The target is a bacterial CBS domain-containing protein.

Target sequence: MKISEVLDKIGNIPYLAISSDCALNEATEKIAGIRQPRSIYVMDKQGRLQGTLSLGVLIREVIAARHKPQFGVRSLLTRITSEHVADIMDKHVIYAQRDDDLDKVLKRMIFHNIKEIPVVDEDQRIIGNVGILDLWRLVE

Starting nanobody, numbered sequentially along its chain: DVQLQESGGGLVQAGGSLRLSCAASGSISSFNEMGWWRQAPGKEREFVARIVRGDIIFLADSVKGRFTISIDSAENTLALQMNRLKPEDTAVYYCFALEGLQYWGQGTQVTVSS

Backbone model:
Amino acid sequence: MKISEVLDKIGNIPYLAISSDCALNEATEKIAGIRQPRSIYVMDKQGRLQGTLSLGVLIREVIAARHKPQFGVRSLLTRITSEHVADIMDKHVIYAQRDDDLDKVLKRMIFHNIKEIPVVDEDQRIIGNVGILDLWRLVE
Amino acid sequence: DVQLQESGGGLVQAGGSLRLSCAASGSISSFNEMGWWRQAPGKEREFVARIVRGDIIFLADSVKGRFTISIDSAENTLALQMNRLKPEDTAVYYCFALEGLQYWGQGTQVTVSS
Repeated sequence: MKISEVLDKIGNIPYLAISSDCALNEATEKIAGIRQPRSIYVMDKQGRLQGTLSLGVLIREVIAARHKPQFGVRSLLTRITSEHVADIMDKHVIYAQRDDDLDKVLKRMIFHNIKEIPVVDEDQRIIGNVGILDLWRLVE
Repeated sequence: DVQLQESGGGLVQAGGSLRLSCAASGSISSFNEMGWWRQAPGKEREFVARIVRGDIIFLADSVKGRFTISIDSAENTLALQMNRLKPEDTAVYYCFALEGLQYWGQGTQVTVSS
């Protein structure tokens, strides 16, 4: 079974799509209301996958900036608003392609200990997101 | 915030057709994706159709050949054309959009009688 067929069966599991140019304060605001954490994928203006952003990394960067009082509150807010998601994202992205075999993708997810994986087209544009449990159910 | 409003639901005889529309606040040409999900009584919400960046279409196996998804950029609406409807297509149909976050409409009832 190909990953494209998986997307046809299950559609897409929810994920966050954030621009690499997004300021850190904007990224934090976008995720503040989320009740269940989801994968955060970073894209360029053409929708091409550039990286992943860990919620924990984003929160630590914001908290770390707030807990450096020697720079002052105004200086801190200026740095937060001037820094962008591209500055802190993980550029080593594990992804699947639409023609990848389900079994190989599942093995890759287990090896890398990841629960969700972005699916890209030939131009590296995100076309979906699949969960490890969704793949496991379709193996059976 | 993106607000979504479905319309076009109703009662239809088996074999008939129905066209759903979803109006969106904001320009849908900039959305990461839009789509349709449905929920029958006592069942989990299930995937029907989605369109990614206005050009890549995914359709559930159960609706391939019968349903068509499209975007009307001029009207800023998402449409679902449903042909050869069956009683098992009876559900509440939800419009879905991904624009950074996930957004859902209120749903529109589609009932297919035998």

All structures and outcomes here come from computational prediction, judged at the interface, and none is measured.

Problem 1. How does the starting nanobody fare with R53K and L59F in CDR2?

Solution. It ranks lower. R53 only grazes target Q46 and G47, and L59 grazes target D8. The variant has no reliable pose, and such marginal contacts do not explain the loss.

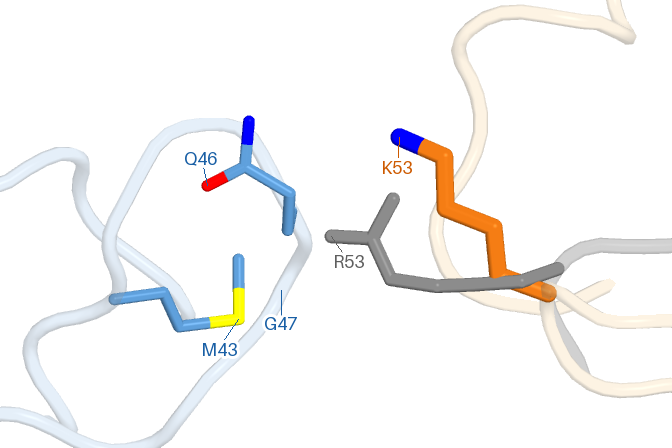
R53K overlaid on the earlier pose near target Q46 and G47, with the old side chain gray, the new orange and target residues blue. These views use one predicted model apiece and draw its polar contacts as dashes; the text counts only contacts that most of the models share.

Problem 2. What follows from R50S, F58P and L59Y in CDR2, with L98V in CDR3?

Solution. The set is predicted to be severely damaging. In the incumbent, R50 lies against target G11 and N12 and hydrogen-bonds to the I127 backbone, while F58 covers target L7 and I127, and L98 meets target Y15. Shorter side chains may lose that reach, though no dependable pose emerges.

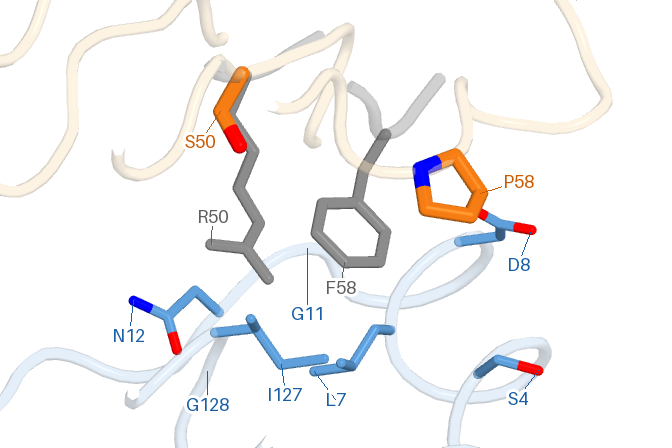
R50S and F58P overlaid on the earlier pose, near target L7, N12 and I127.

Problem 3. What about R50K with L101Y in CDR3?

Solution. The pair underperforms in silico, with an uncertain pose. Lysine keeps the charge but may not reproduce arginine's hydrogen bond to target I127. Tyrosine also replaces a leucine touching target I34, so either change could be responsible.

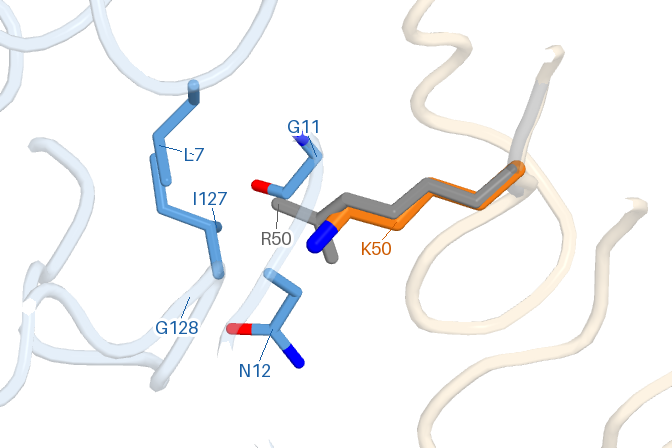
R50K overlaid on the earlier pose, near target G11, N12 and I127.

Problem 4. How does N32K in CDR1 do alongside R50S, F58L and L98K?

Solution. The variant comes out far behind in the prediction and cannot be placed reliably. N32 only skims target A17 and M43. Shortening R50 and F58 may strip contacts around target I127, while lysine puts a charge where L98 meets target Y15.

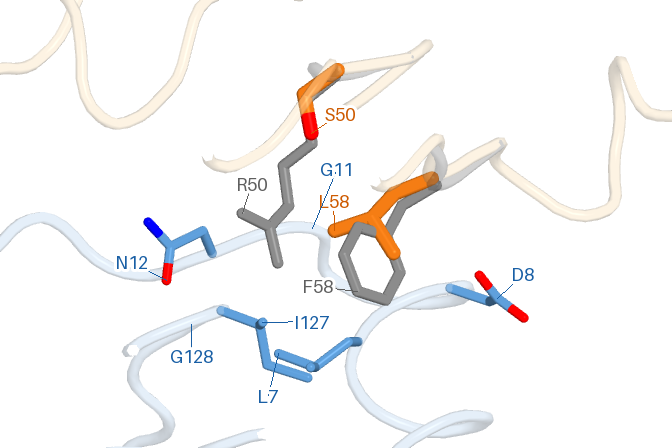
R50S and F58L overlaid on the earlier pose, near target L7, G11 and I127.

Problem 5. What do N32I, R50Y, G100V and L101Y do together?

Solution. They rank much lower, with no trustworthy pose. Valine adds bulk where CDR3's G100 brushes target Y15, L16 and A17. R50 is also replaced in yet another losing set, suggesting it matters, although it is never changed alone.

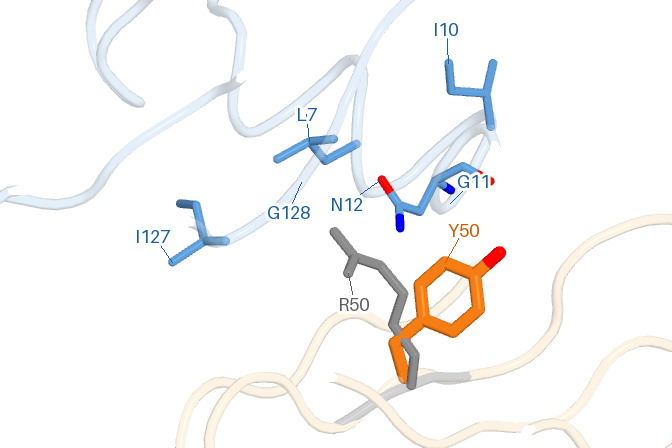
R50Y overlaid on the earlier pose, near target G11, N12 and I127.

Problem 6. What is the effect of E33H in CDR1 and E99S in CDR3?

Solution. They are predicted to be tolerated, ranking about level, so the incumbent stays. E33 hydrogen-bonds to target N12, whereas histidine rests on and hydrogen-bonds to target Y15. Position 99, previously without a steady partner, pairs backbones with that tyrosine. The pose shifts, and framework F47 loses target I10 and G11, perhaps offsetting the gains.

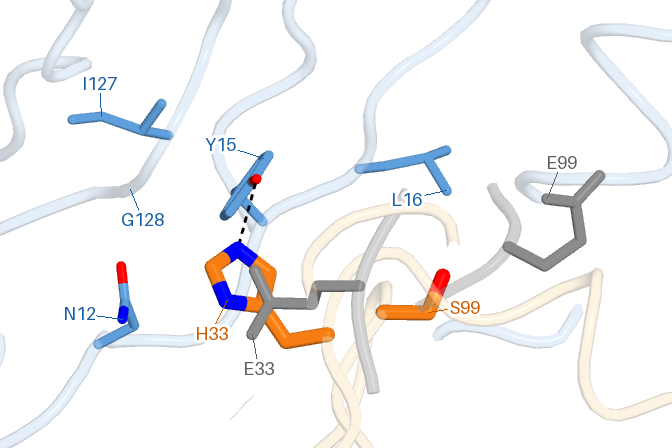
E33H and E99S near target N12, Y15 and L16.

Problem 7. How does R50K fare with I56E in CDR2?

Solution. Binding is predicted to be weaker, and the pose is unresolved. I56 lightly touches target R98, D121 and I127. Glutamate might be repelled by the aspartate, but losing R50 could equally explain the result.

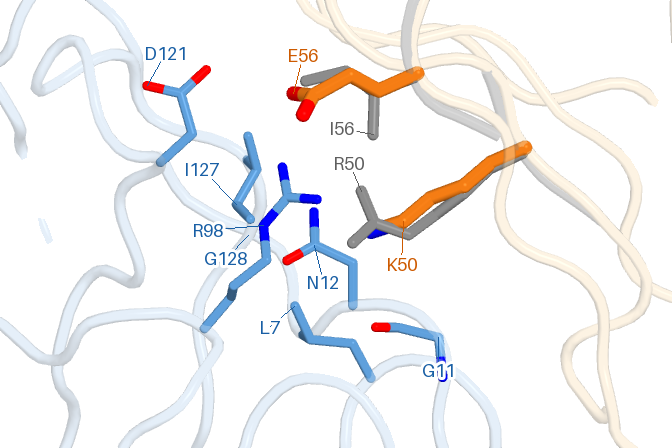
R50K and I56E overlaid on the earlier pose, near target R98, D121 and I127.

Problem 8. What happens when E33H is paired with L101Y?

Solution. The pair outperforms the start in silico and becomes the incumbent. H33 again trades target N12 for Y15, whose ring and hydroxyl offer both packing and hydrogen bonding. Y101 gives up leucine's contact with target I34 and just brushes P14.

As the pose shifts, framework W37 reaches target G11, R53 meets target M43, and CDR2's D55 forms a salt bridge with target R125. F47 and R50 lose some packing. The gain may come from this reseating as a whole.

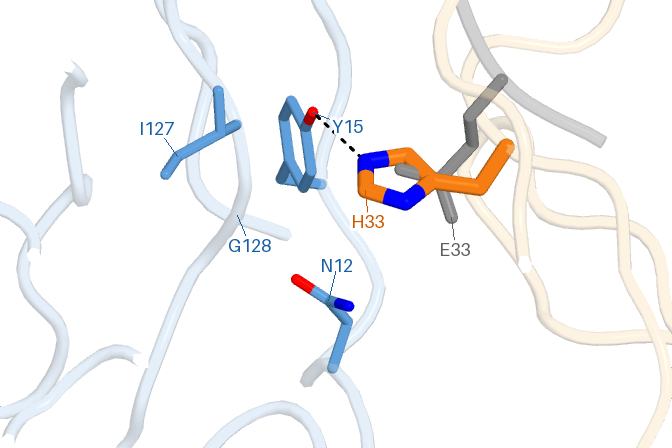
E33H near target N12, Y15 and I127.

Problem 9. Where do E99S and G100A in CDR3 leave the design?

Solution. Far ahead in the prediction, and both carry forward. E99 lies against target L16, while G100 pairs backbones with target Y15. Afterwards, S99 pairs with Y15, and A100 contacts target I34 and hydrogen-bonds through its backbone to target R38. Binder N32 also gains a hydrogen bond to the Y15 backbone. Small side chains plausibly let the loop settle close, with alanine's methyl suiting the hydrophobic isoleucine.

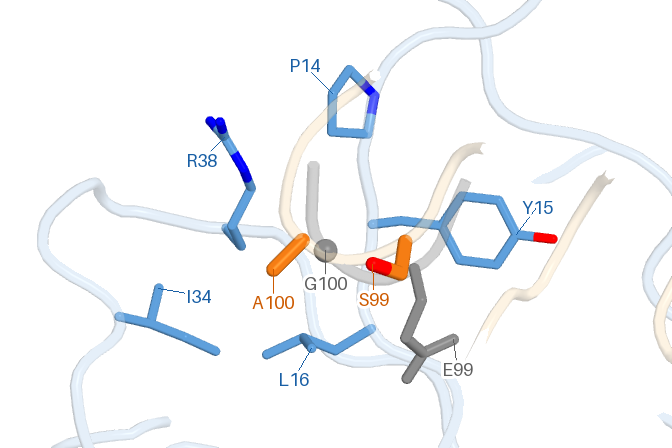
G100A and E99S near target Y15, L16, I34 and R38.

Problem 10. What comes of N32M and M34V in CDR1?

Solution. They rank far below the incumbent, without a credible pose. Methionine cannot make asparagine's side-chain hydrogen bond to target Y15. Binder M34 has no steady target contact, so any harm from valine may be indirect, through the loop's support.

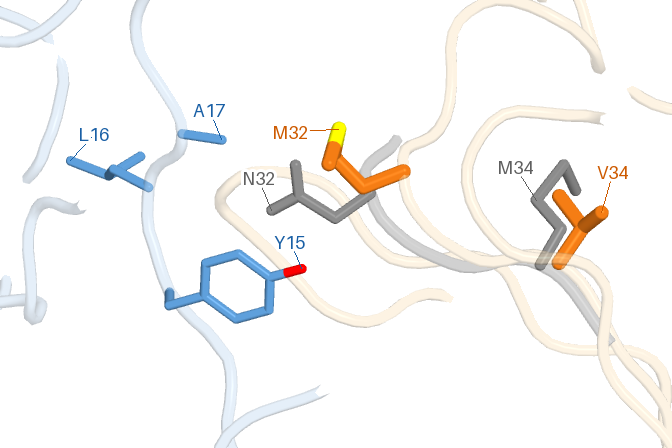
N32M and M34V near target Y15, L16 and A17.

Problem 11. How do D55L and I56M in CDR2 fare with S99D and Q102T in CDR3?

Solution. Much weaker binding is predicted, and the placement is uncertain. Leucine removes a negative charge near target R125, methionine alters the packing on target R125 and I127, and aspartate adds charge where S99 meets target Y15. Q102 is only at the fringe of target N12 and P14. No single cause stands out.

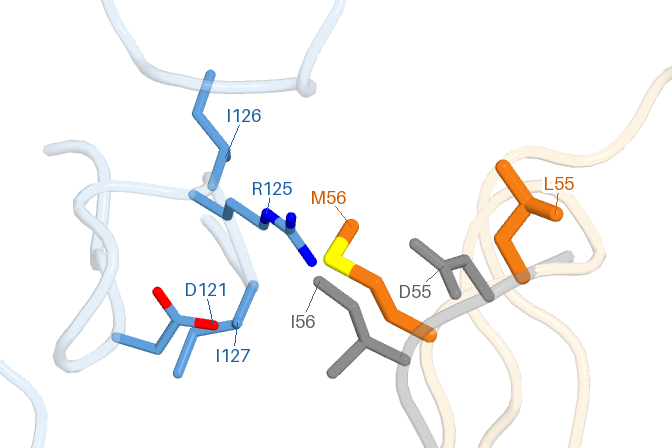
I56M and D55L near target D121, R125 and I127.

Problem 12. What results from N32I, R50Y, A100L and Y101M?

Solution. The variant underperforms badly in silico and finds no convincing pose. N32, R50 and Y101 hydrogen-bond to the target backbone at Y15, I127 and R35 respectively, and all these bonds are put at risk. Leucine may also crowd alanine's spot beside target I34.

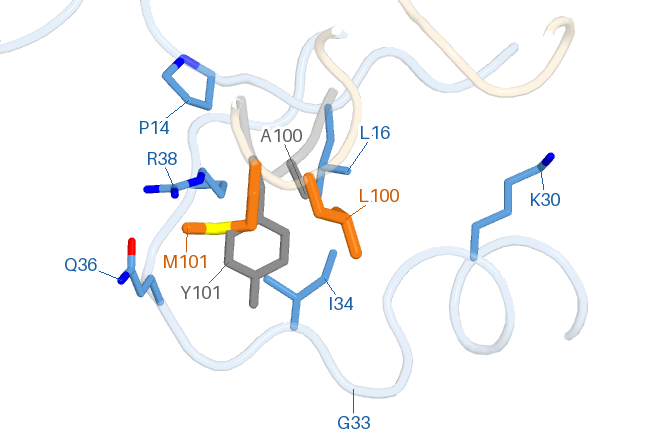
A100L and Y101M overlaid on the earlier pose, near target L16, I34 and R38.

Problem 13. How does N32M do with R53N, I56Y and F58I in CDR2?

Solution. The combination is predicted to be advantageous and becomes the incumbent. M32 gives up the hydrogen bond to target Y15 but spreads across Y15, A17, M43 and I126, a largely nonpolar patch suited to its flexible chain. Y56 keeps isoleucine's contacts with target R125 and I127 and adds a hydrogen bond to D121. N53 retains target M43 but loses I126, while I58 takes over phenylalanine's contact with target I127.

Credit cannot be divided, but N32M is evidently workable in this company, which casts suspicion on M34V in round 10.

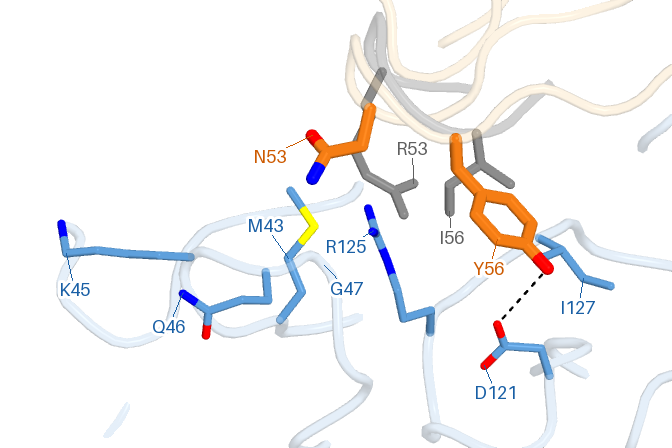
I56Y and R53N near target M43, D121, R125 and I127.

Problem 14. What do D55W and L98A bring?

Solution. A much lower rank. Tryptophan touches target R125 but forfeits aspartate's salt bridge. L98 covers target N12, P14 and Y15, whereas alanine scarcely reaches N12. Binder R50 also loses its salt bridge to target D8. Lost charge pairing and lost packing probably both contribute.

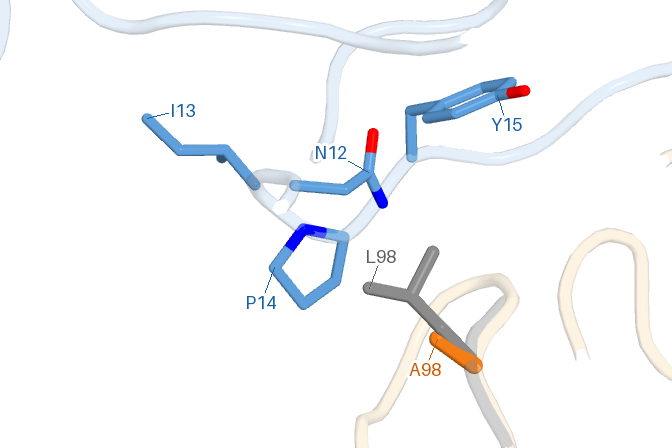
L98A near target N12, P14 and Y15.

Problem 15. What is the outcome of S99M and Q102L in CDR3?

Solution. They are predicted to be strongly damaging. M99 keeps serine's backbone pairing with target Y15, and L102, like glutamine, only grazes target P14. The contacts do not explain so large a drop.

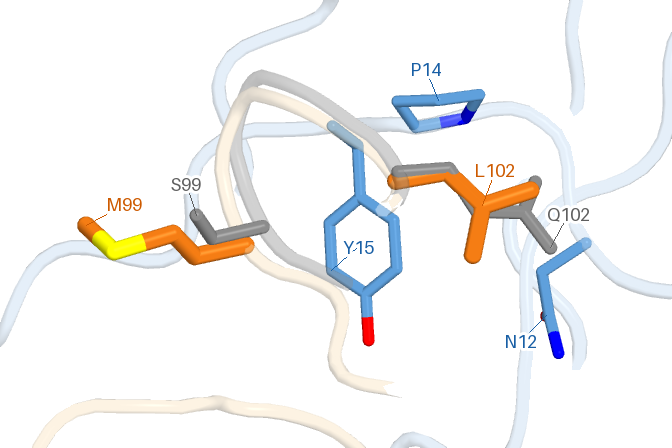
S99M and Q102L near target N12, P14 and Y15.

Problem 16. How do M32T, N53D, I58A and Y101N compare with the incumbent?

Solution. They fall far behind in the prediction, with the pose in doubt. Smaller side chains probably thin M32's patch and I58's contact with target I127. Aspartate adds charge beside target M43, and asparagine may not reach target R35 as Y101 does.

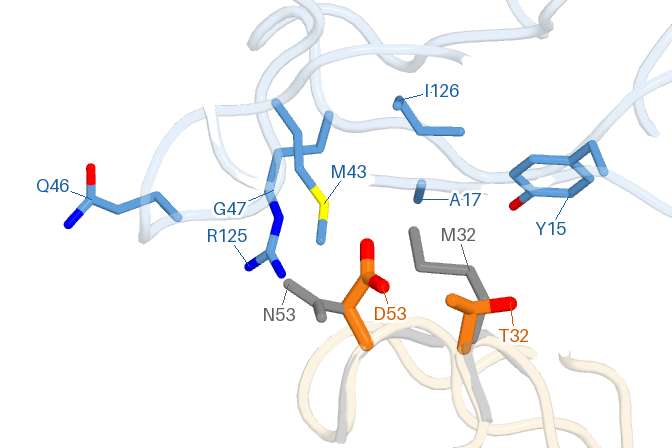
M32T and N53D overlaid on the earlier pose, near target Y15, M43 and I126.

Problem 17. What follows from M32A and A100V?

Solution. The design is predicted to bind far more weakly. A32 keeps target Y15 but loses A17, M43 and I126. V100 still touches target L16 and I34 and bonds to R38, yet lacks the backbone pairing with target Y15 that A100 makes in this incumbent. One side chain seems too small, the other perhaps too bulky.

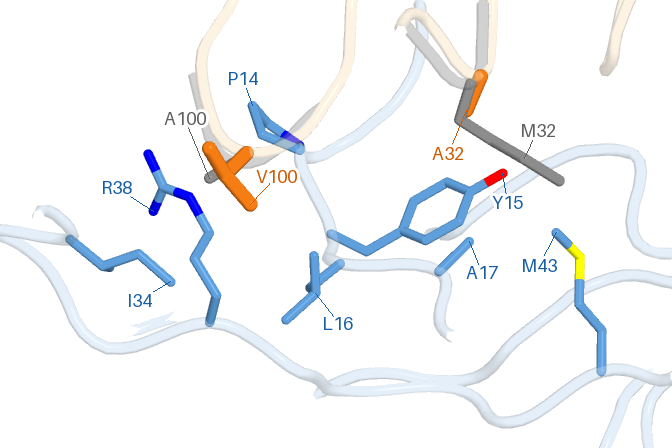
A100V and M32A near target Y15, A17, I34 and M43.

Problem 18. How do Y56L and S99H fare?

Solution. They rank far lower and yield no reliable pose. Leucine lacks tyrosine's hydroxyl for bonding to target D121, and histidine may disturb the loop where S99 pairs with target Y15.

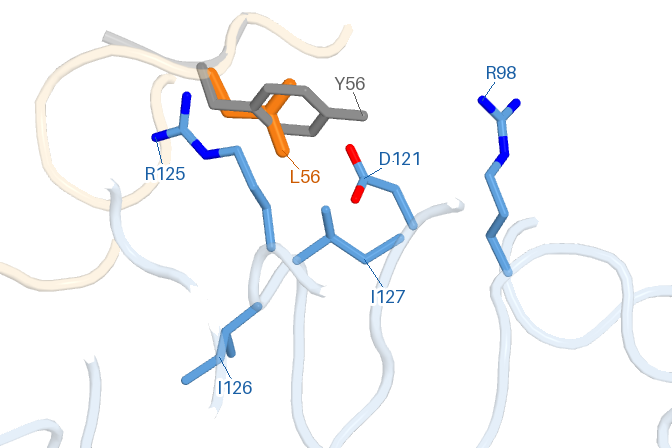
Y56L overlaid on the earlier pose, near target D121, R125 and I127.

The best design, from round 13, carries N32M, E33H, R53N, I56Y, F58I, E99S, G100A and L101Y. It ranks far above the start, with a confidently predicted interface.

Final sequence: DVQLQESGGGLVQAGGSLRLSCAASGSISSFMHMGWWRQAPGKEREFVARIVNGDYIILADSVKGRFTISIDSAENTLALQMNRLKPEDTAVYYCFALSAYQYWGQGTQVTVSS

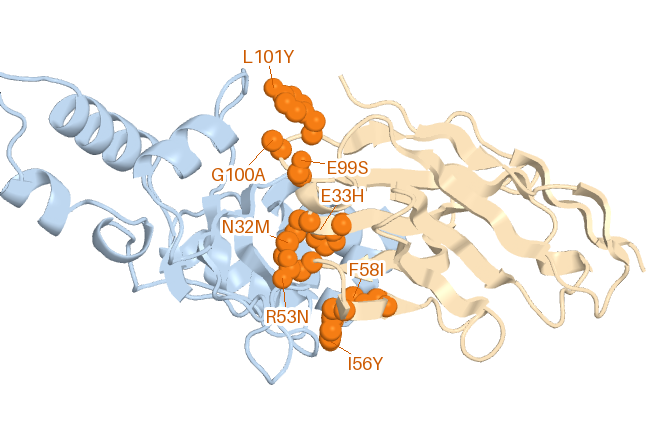
The final complex, with the target pale blue, the binder pale orange and changed side chains as orange spheres.

The predictions favor a binder that surrounds target Y15, with histidine at 33, leucine at 98 and a long nonpolar methionine at 32 extending to target M43 and I126. They prefer small residues at 99 and 100, whose backbones pair with Y15, and accommodate tyrosine at 101, bonding to target R35. Around target D121, R125 and I127, they favor aspartate at 55, tyrosine at 56 and a sizeable hydrophobe at 58. R50 links target D8 and I127, while framework W37 and F47 cover target D8 to G11.

They disfavor replacing R50 or D55, shortening M32 or L98, and enlarging S99 or A100. Since every round combines changes, each preference remains an inference.